Nanobody Design Against a DUF2190 Family Protein

The target is a DUF2190 family protein from Porticoccus sp.; the chain shown may be only one domain of it. The binder is a nanobody, a single antibody domain of 118 residues.

Target sequence: MSDSPVPNKSDGNVNTSPIAFQRVSEDGAITLGTRVVFLTQASTLAVTLAAPTNPDLDGQIMTIVAQTAHAHVITATDLINGDNDTLTFGGAIGDSCDIYADGGEYFTGNLTNVTVG
Starting nanobody sequence: QVQLVEYGGGSVQAGGYLRLSCVASGSLDSFAYIGWYRQAPGKERELVASIARRGTTNYADSVKGRFTISRDNAKNTVYLQMNSLKPEDTAVYYCAAVGIDYPPRFYWGQGTQVTVSS

Modelled complex:
């Protein structure tokens, strides 16, 4: 009998890989410090990103990917590209963006069907 | 308590127009995002148009050039002007909003029916 931890194929917010990732399956907050965020809810998500005030986050990139065909909304009020509030996903599986943390705020890159607003 | 109430639904012939209104119980500046969604029978709810707090708009491809979202902060109202309506636009239309503060959730209106007959 295996003594390993209970297997968690979908694992929710538990990360067992070398690259820190999370699955967001309900409204709530994204955990800072993860490299990949999968948006997995079968309906439209409302999610927040807190200010990346820990300087150890400077230069870190988070890639956010929609795994469900919904127009998910991520809110980081006044924090995106200087003063924008939201990342709005267009509603297709695979919609994605990169966000770069630096100096307590976020900067966007590689937007695929994601609107900064 | 956030409340959103939709107005302006109804029946119209193809090629016609309607204007929907979404009246919020408080200042629109308390929302990071306000959107119009629609749900046809047997289909999932889909985004139609949205407007961010700072004015950036977004539209579903199927409505670009025909629908316009706008806001009037003095009246706490977001509008959806729907022109060149098609039978495929028939659905219940919902107003939804996400706040700039907690909690991180959508607040939904109760919906208004739009029916476009050919």
């Amino acid at each position: 009998m295996s003594d390993s931890p209970v297997p968690n194929k979908s694992d929710g917010n538990v990360n067992t890989s070398p690259i820190a990732f999370q699955r967001v399956s309900e409204d709530g907050a994204i955990t800072l410090g993860t490299r990949v965020v999968f948006l997995t809810q079968a309906s439209t998500l409302a999610v927040t990103l807190a200010a990346p005030t820990n300087p150890d986050l400077d230069g870190q990139i988070m890639t956010i990917v929609a795994q469900t065909a919904h127009a998910h909304v991520i809110t980081a009020t006044d924090l995106i590209n200087g003063d924008n509030d939201t990342l709005t996903f267009g509603g297709a599986i695979g919609d994605s963006c990169d966000i770069y943390a630096d100096g307590g705020e976020y900067f966007t890159g590689n937007l695929t069907n994601v609107t900064v607003g | 308590q956030v409340q959103l109430v939709e107005y302006g639904g109804g029946s119209v012939q193809a090629g016609g127009y309607l204007r929907l209104s979404c009246v919020a119980s408080g200042s629109l500046d308390s929302f990071a995002y306000i959107g119009w969604y629609r749900q046809a029978p047997g289909k999932e709810r889909e985004l139609v148009a949205s407007i961010a707090r700072r004015g950036t708009t977004n539209y579903a491809d199927s409505v670009k050039g025909r629908f316009t979202i706008s806001r009037d902060n003095a009246k706490n109202t977001v509008y959806l002007q729907m022109n060149s309506l098609k039978p495929e636009d028939t659905a219940v239309y919902y107003c939804a909003a996400v706040g700039i503060d907690y909690p991180p959730r959508f607040y939904w209106g109760q919906g208004t029916q739009v029916t476009v007959s050919s």

Both chains are numbered sequentially along the sequence shown, so the nanobody numbers follow no antibody scheme.

The site combines strands and loops of the target. One region is largely nonpolar, with target Leu45, Ala46, Val47, Leu49 and Val73 near the loop residues Gly28 and Thr44. Another is acidic, with target Asp78, Asp83 and Asp85. Target Thr77 lies next to Asp78, and target Gly117 offers a surface with no side chain.

In the starting model, CDR2 of the nanobody met the acidic region: Arg53 and Arg54 both formed salt bridges with target Asp78 and Asp85, while Ala52 and Thr56 rested against target Gly117. CDR3 covered much of the rest. Its Phe106 contacted target Thr44, Leu45, Ala46 and Val73, its Pro104 met target Gly28 and Thr48, and its Ile100 met target Thr77. Tyr33 in CDR1 contacted target Val73 and Thr88.

Structures and outcomes alike are computed, not measured: every effect reported here rests on how a structure prediction model scored the interface. Each step altered the current lead, the best design so far, and was compared with it.

Step 1. The replacements were A52N and T56L, both in CDR2, and together they brought a large predicted loss. Ala52 and Thr56 had each rested against target Gly117. The model settled on no reliable placement for Asn52 or Leu56, so there were no new contacts to compare. Both new side chains are larger than the old ones, which may have suited this spot poorly. The starting design remained the current lead.

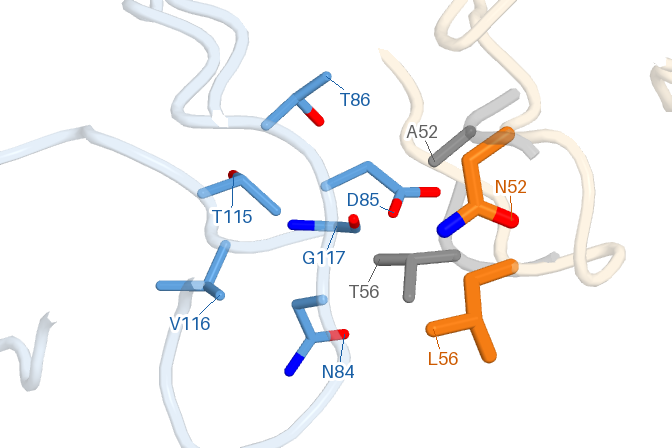
Close-up of A52N and T56L, with the old side chains in gray, the new ones in orange, and target residues including Thr115, Val116 and Gly117 in blue. Dashes in these pictures mark polar contacts in a single prediction; the description keeps to bonds found in a majority of the models.

Step 2. A single CDR2 replacement, A52T, gave a predicted gain. Thr52 met target Gly117, just as Ala52 had. Nearby, Arg54 kept its salt bridges but lost its packing against target Asp83. The listed contacts therefore do not explain the improvement; threonine's slightly larger, partly polar side chain may simply have fitted better. Thr52 was carried forward in the new current lead.

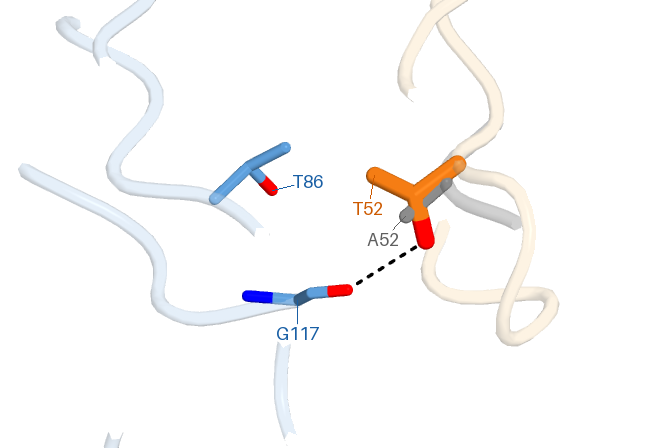
Close-up of A52T, drawn with target Thr86 and Gly117.

Step 3. S30D and I34M, both in CDR1, left the prediction essentially unchanged. Neither Ser30 nor Ile34 had held a lasting contact with the target, and neither Asp30 nor Met34 acquired one. That absence of contact probably accounts for the flat result, even though S30D introduced a negative charge. The current lead stayed as it was.

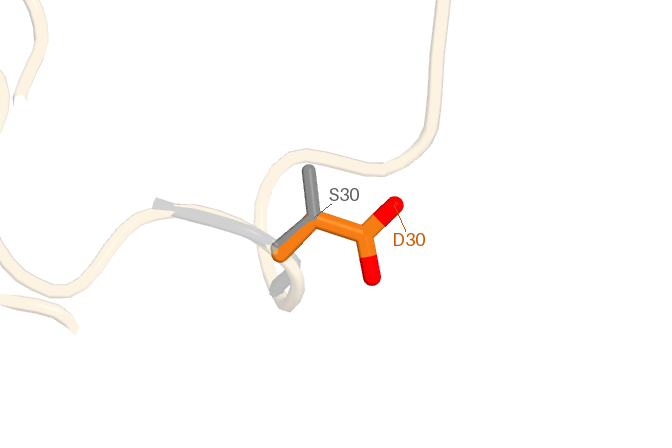
Close-up of S30D, with no target residue close enough to be drawn.

Step 4. Two CDR3 replacements, P104G and F106L, produced a predicted loss. Pro104 had packed against target Gly28, Val47 and Thr48; Gly104 instead made backbone hydrogen bonds to target Gly28 and Thr48. Phe106 had covered target Thr44, Leu45, Ala46 and Val73, whereas Leu106 kept only Thr44. Nanobody Tyr37 and Pro103 picked up some contacts, but Tyr33 and Val98 each lost one. Leucine's lack of an aromatic ring may explain the reduced coverage, though the two effects were not separated. The lead did not change.

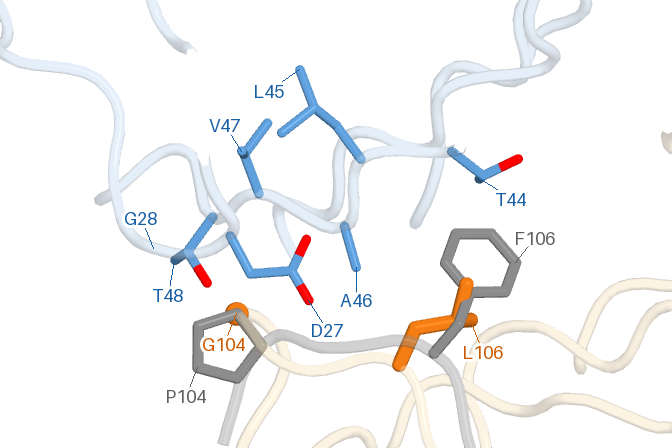
Close-up of P104G and F106L, with target residues including Gly28, Thr44, Leu45, Ala46 and Thr48.

Step 5. R53N and N58D, in CDR2, resulted in a large predicted loss. Arg53 had formed salt bridges with target Asp78 and Asp85, but Asn53 only grazed Asp85. Asn58 had hydrogen-bonded to target Thr115, and Asp58 retained no more than a slight touch there. Asparagine has no charge with which to replace arginine's salt bridges, a likely part of the problem. How much N58D added is unknown. The current lead was kept.

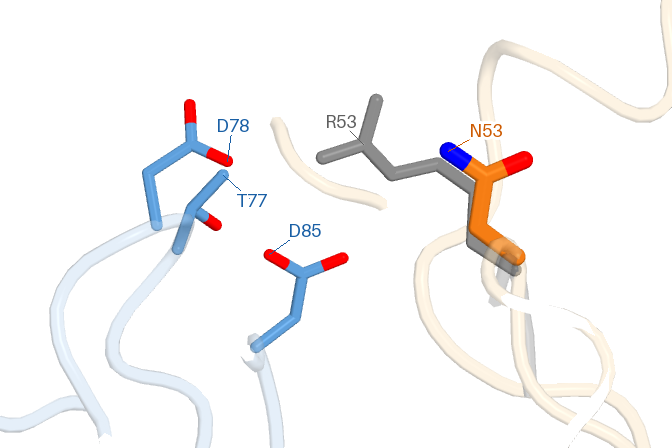
Close-up of R53N, with target Thr77, Asp78 and Asp85.

Step 6. Y33L in CDR1 was combined with P103E in CDR3, and the pair earned a predicted gain. Leu33 preserved the contacts of Tyr33 with target Val73 and Thr88. Pro103 had made no lasting contact, and Glu103 made just a faint one with target Thr48. Elsewhere, Pro104 gained target Asp27 while Val98 lost target Ala46. These modest shifts do not clearly explain the gain, nor do they show which replacement mattered. Leu33 and Glu103 joined Thr52 in the new current lead.

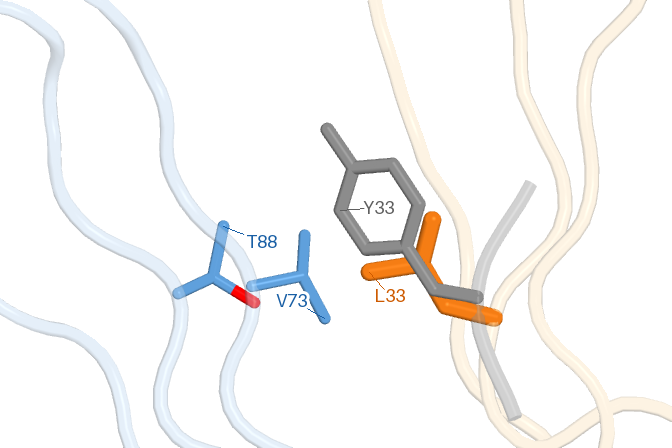
Close-up of Y33L, with target Val73 and Thr88.

Step 7. N58S in CDR2 and F106Y in CDR3 together caused a large predicted loss. Asn58 had lightly touched target Thr88, Phe89 and Thr115, while Phe106 had packed against target Thr44, Leu45, Ala46 and Val73. Neither new residue received a dependable placement. Tyrosine keeps the aromatic ring but adds a polar hydroxyl, perhaps a poor match for this mostly nonpolar patch. The paired design leaves that unproven, and the lead was retained.

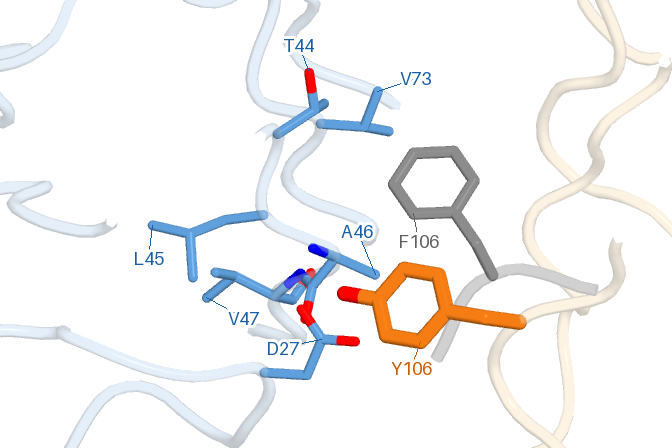
Close-up of F106Y, the variant laid onto the earlier design's pose, with target residues including Thr44, Leu45, Ala46 and Val73.

Step 8. With R54L in CDR2 and G99S in CDR3, the design suffered a large predicted loss. Arg54 had formed salt bridges with target Asp78 and Asp85, and its side chain had hydrogen-bonded to the backbone of target Asp83. Gly99 had only skimmed target Thr75. The model could not place either new residue with confidence. Leucine is uncharged and cannot form those salt bridges, which may well have weighed heavily. The current lead was unchanged.

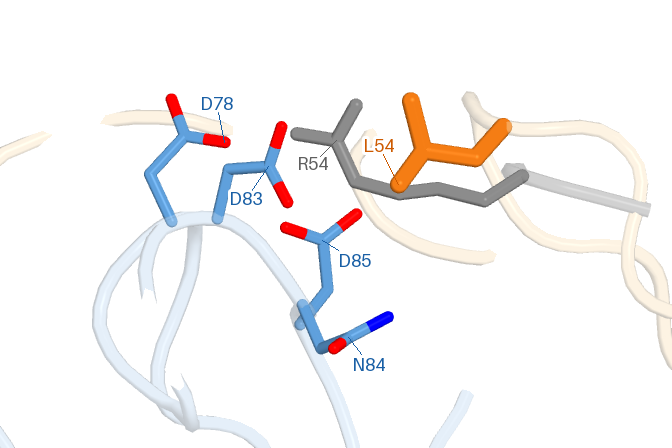
Close-up of R54L, with target Asp78, Asp83, Asn84 and Asp85.

Step 9. I100L, alone in CDR3, led to a predicted loss. Leu100 kept the backbone hydrogen bond to target Thr77 and the packing against that residue, and it even added contact with target Asp85. The contacts thus fail to explain the decline. Isoleucine and leucine are both nonpolar and similar in size, so the difference may lie in their shape. The lead kept Ile100.

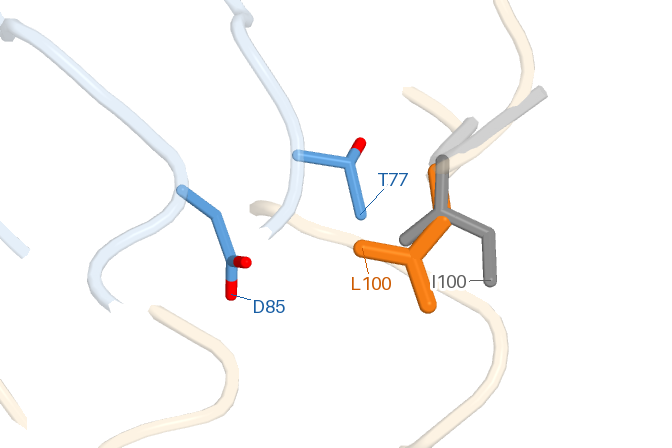
Close-up of I100L, with target Thr77 and Asp85.

Step 10. T56G in CDR2 and P104L in CDR3 gave a large predicted loss as a pair. Thr56 had rested on target Gly117, and Pro104 on target Asp27, Gly28 and Thr48. Neither replacement was positioned reliably. Glycine has no side chain to stand in for threonine's, which may have contributed, but the share owed to Leu104 cannot be told. The current lead stood.

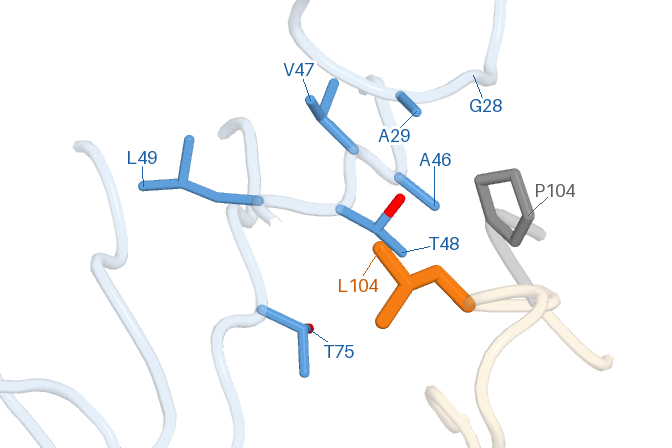
Close-up of P104L, the variant laid onto the earlier design's pose, with target residues including Gly28, Val47 and Thr48.

Step 11. R53K in CDR2 was joined to I100L in CDR3, and a large predicted loss followed. Lys53 lost both salt bridges, to target Asp78 and Asp85, and merely grazed Asp85. Leu100 made the same contacts as in step 9, where it had been tested alone in the same lead and cost less. The comparison suggests that R53K added harm of its own, at least alongside Leu100. Lysine is positively charged too, so charge alone was apparently not enough. The lead was not replaced.

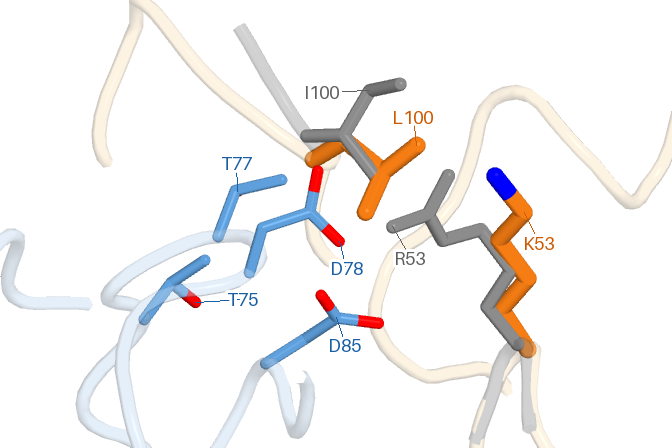
Close-up of R53K and I100L, with target Thr75, Thr77, Asp78 and Asp85.

Step 12. I100Y and Y102K, both in CDR3, brought about a large predicted loss. Tyr100 still packed against target Thr77 but gave up the backbone hydrogen bond that Ile100 had made to it. Tyr102 had packed against target Thr48, Ala76 and Thr77, and its side chain had hydrogen-bonded to the backbone of Thr77; Lys102 held no lasting contact. Lysine's charge and lack of a ring probably suited this uncharged surface badly. The current lead remained in place.

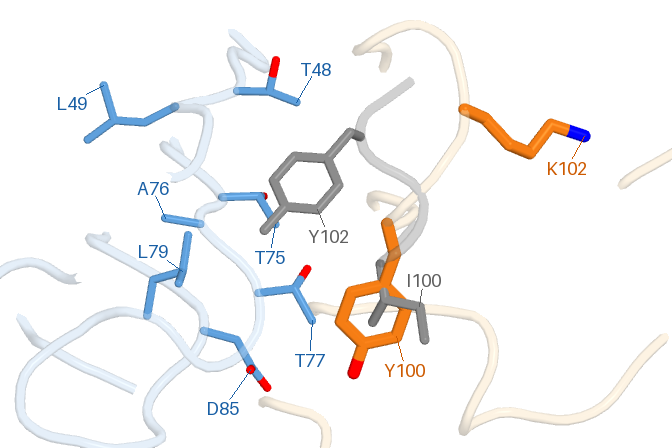
Close-up of I100Y and Y102K, with target residues including Thr48, Ala76, Thr77 and Asp85.

Step 13. The CDR3 pair Y102F and F106K incurred a large predicted loss. Tyr102 had contacted target Thr48, Ala76 and Thr77, and Phe106 had contacted target Thr44, Leu45, Ala46 and Val73. No trustworthy placement emerged for Phe102 or Lys106. A positive charge in the mostly nonpolar patch around position 106 is a plausible cause, but the pair leaves each contribution unresolved. The lead was left alone.

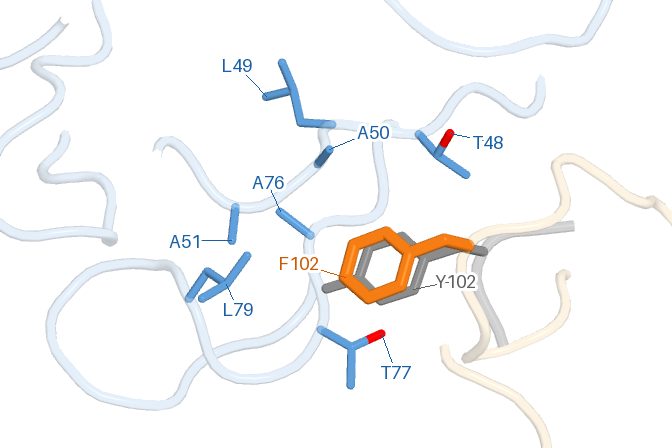
Close-up of Y102F, with target residues including Thr48, Leu49, Ala76, Thr77 and Leu79.

Step 14. L33M was the only replacement, in CDR1, and it caused a large predicted loss. Leu33 had packed against target Val73 and Thr88, while Met33 only brushed target Val73 and Thr75. In the framework, nanobody Glu44 also lost its hydrogen bond to target His70. Methionine is nonpolar like leucine, so nonpolar character by itself was seemingly insufficient here. Leu33 stayed in the current lead.

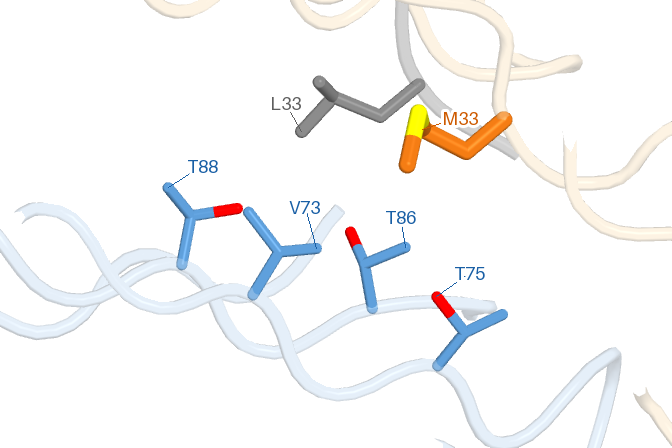
Close-up of L33M, with target Val73, Thr75, Thr86 and Thr88.

Step 15. T52R and T56A, both in CDR2, yielded a large predicted loss. Thr52 and Thr56 had both rested against target Gly117, and the model found no firm position for Arg52 or Ala56. Arginine is far larger than threonine and carries a charge, either of which may have been unwelcome. The effect of Ala56 was not isolated. The current lead was retained.

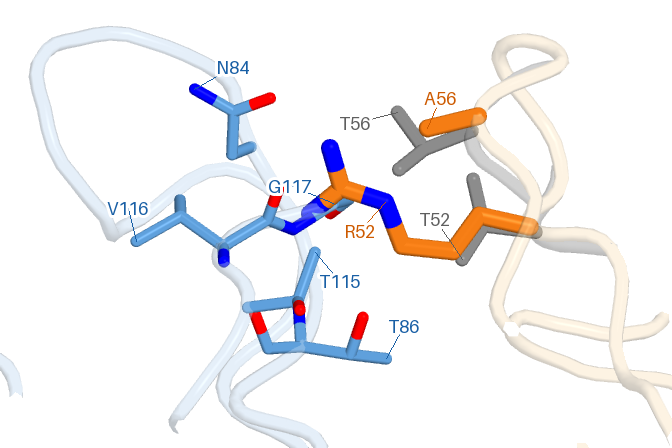
Close-up of T52R and T56A, the variant laid onto the earlier design's pose, with target residues including Thr115, Val116 and Gly117.

Step 16. L33Y in CDR1 and Y102F in CDR3 together delivered a predicted gain. Tyr33, the residue of the starting design, kept target Val73 but not Thr88. Phe102 has no hydroxyl, so the side chain's hydrogen bond to the backbone of target Thr77 was gone. It still packed against target Thr48, Ala76 and Thr77, and added Leu49, Ala50 and Leu79. That broader, largely nonpolar contact may have outweighed the lost bond, although the two replacements were never separated. The new current lead carried Tyr33, Thr52, Phe102 and Glu103.

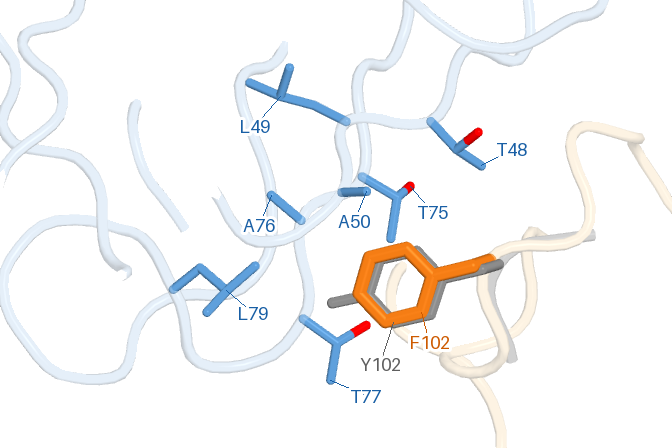
Close-up of Y102F, with target residues including Thr48, Leu49, Ala50, Ala76, Thr77 and Leu79.

Step 17. V98Q and R105D, both in CDR3, led to a large predicted loss. Val98 had lightly touched target Ala46, Val73 and Thr75; Arg105 had done the same with target Asp27 and Ala46. Neither new side chain was placed convincingly. R105D swaps a positive charge for a negative one near target Asp27, so repulsion is possible, but V98Q may also have contributed. The lead went unchanged.

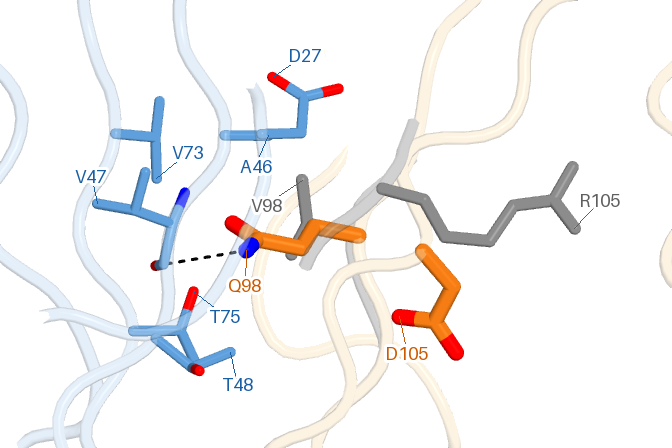
Close-up of V98Q and R105D, with target residues including Asp27, Ala46, Val73 and Thr75.

Step 18. P104A and F106W, in CDR3, ended in a large predicted loss. Ala104 kept target Asp27, Gly28 and Val47 but dropped Thr48. Trp106 held on to target Thr44, Leu45, Ala46 and Val73, and its side chain gained a hydrogen bond to the backbone of Thr44. Arg54 also added packing against target Asp85. Contacts this well preserved do not account for so large a drop; tryptophan's extra bulk is one possibility. The current lead kept Pro104 and Phe106.

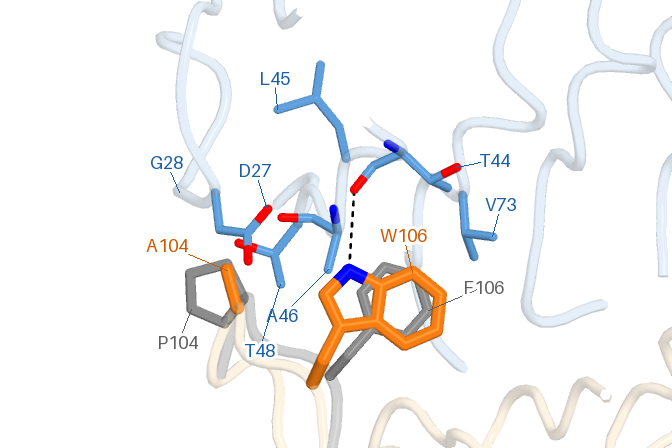
Close-up of P104A and F106W, with target residues including Gly28, Thr44, Leu45, Ala46, Thr48 and Val73.

Step 19. T52N, a lone CDR2 replacement, gave a predicted loss. Asn52 still met target Gly117, but neighboring Arg54 lost its own contact with that glycine. This small change is at most a partial explanation. Asparagine is also somewhat larger and more polar than threonine, which may have mattered. Thr52 stayed in the lead.

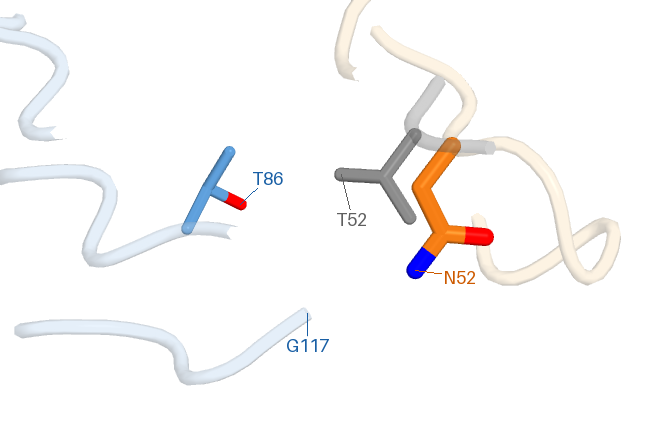
Close-up of T52N, with target Thr86 and Gly117.

The best design overall was the lead established in step 16, a large predicted gain over the starting nanobody. It differs from the start by A52T, Y102F and P103E; position 33 went to leucine and back to tyrosine.

Final nanobody sequence: QVQLVEYGGGSVQAGGYLRLSCVASGSLDSFAYIGWYRQAPGKERELVASITRRGTTNYADSVKGRFTISRDNAKNTVYLQMNSLKPEDTAVYYCAAVGIDFEPRFYWGQGTQVTVSS

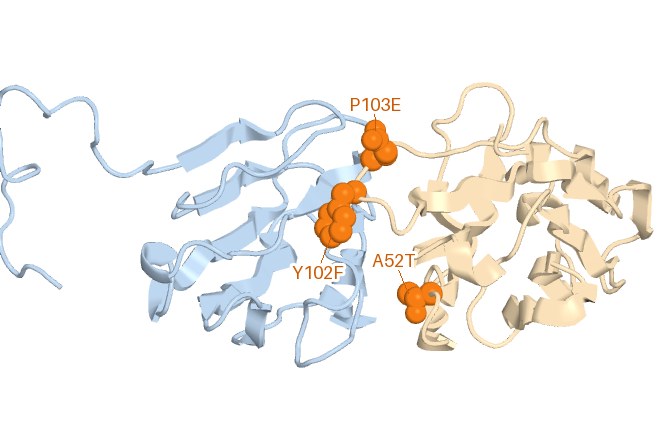
The whole final complex, with the target in pale blue, the binder in pale orange, and the side chains that differ from the start as orange spheres.

What this target wants from a binder, as far as the predictions show, is positive charge on its acidic side and well-fitted nonpolar side chains elsewhere. Arginine is favored at nanobody positions 53 and 54, facing target Asp78 and Asp85. Asparagine or lysine at 53, and leucine at 54, appeared only in designs with large predicted losses. Lysine's result warns against assuming that any positive residue will do.

Position 106 favors phenylalanine against target Thr44, Leu45, Ala46 and Val73. Leucine, tyrosine, lysine and tryptophan all came with losses, though always beside another replacement. At position 102, the evidence leans toward an aromatic residue: phenylalanine made the widest contact in the final design, but it also appeared in one losing pair, while lysine lost its contacts.

Isoleucine is preferred at position 100, where leucine alone was worse. Proline is the safest choice at 104, since glycine, leucine and alanine all appeared in losing pairs. Beside target Gly117, threonine at 52 outperformed alanine and asparagine in single tests, and threonine at 56 was never improved upon. At position 33, tyrosine and leucine both occurred in leads, but methionine alone was sharply unfavorable.

The predictions advise against removing the arginine charges, placing a charge in the nonpolar patch, or judging a replacement by its contacts alone. Several losing designs kept most of theirs. Positions 30 and 34, away from the target, seem tolerant of the changes tried. The benefit of glutamate at 103 remains uncertain because it was never tested by itself. Whether any of these designs truly binds is still unknown.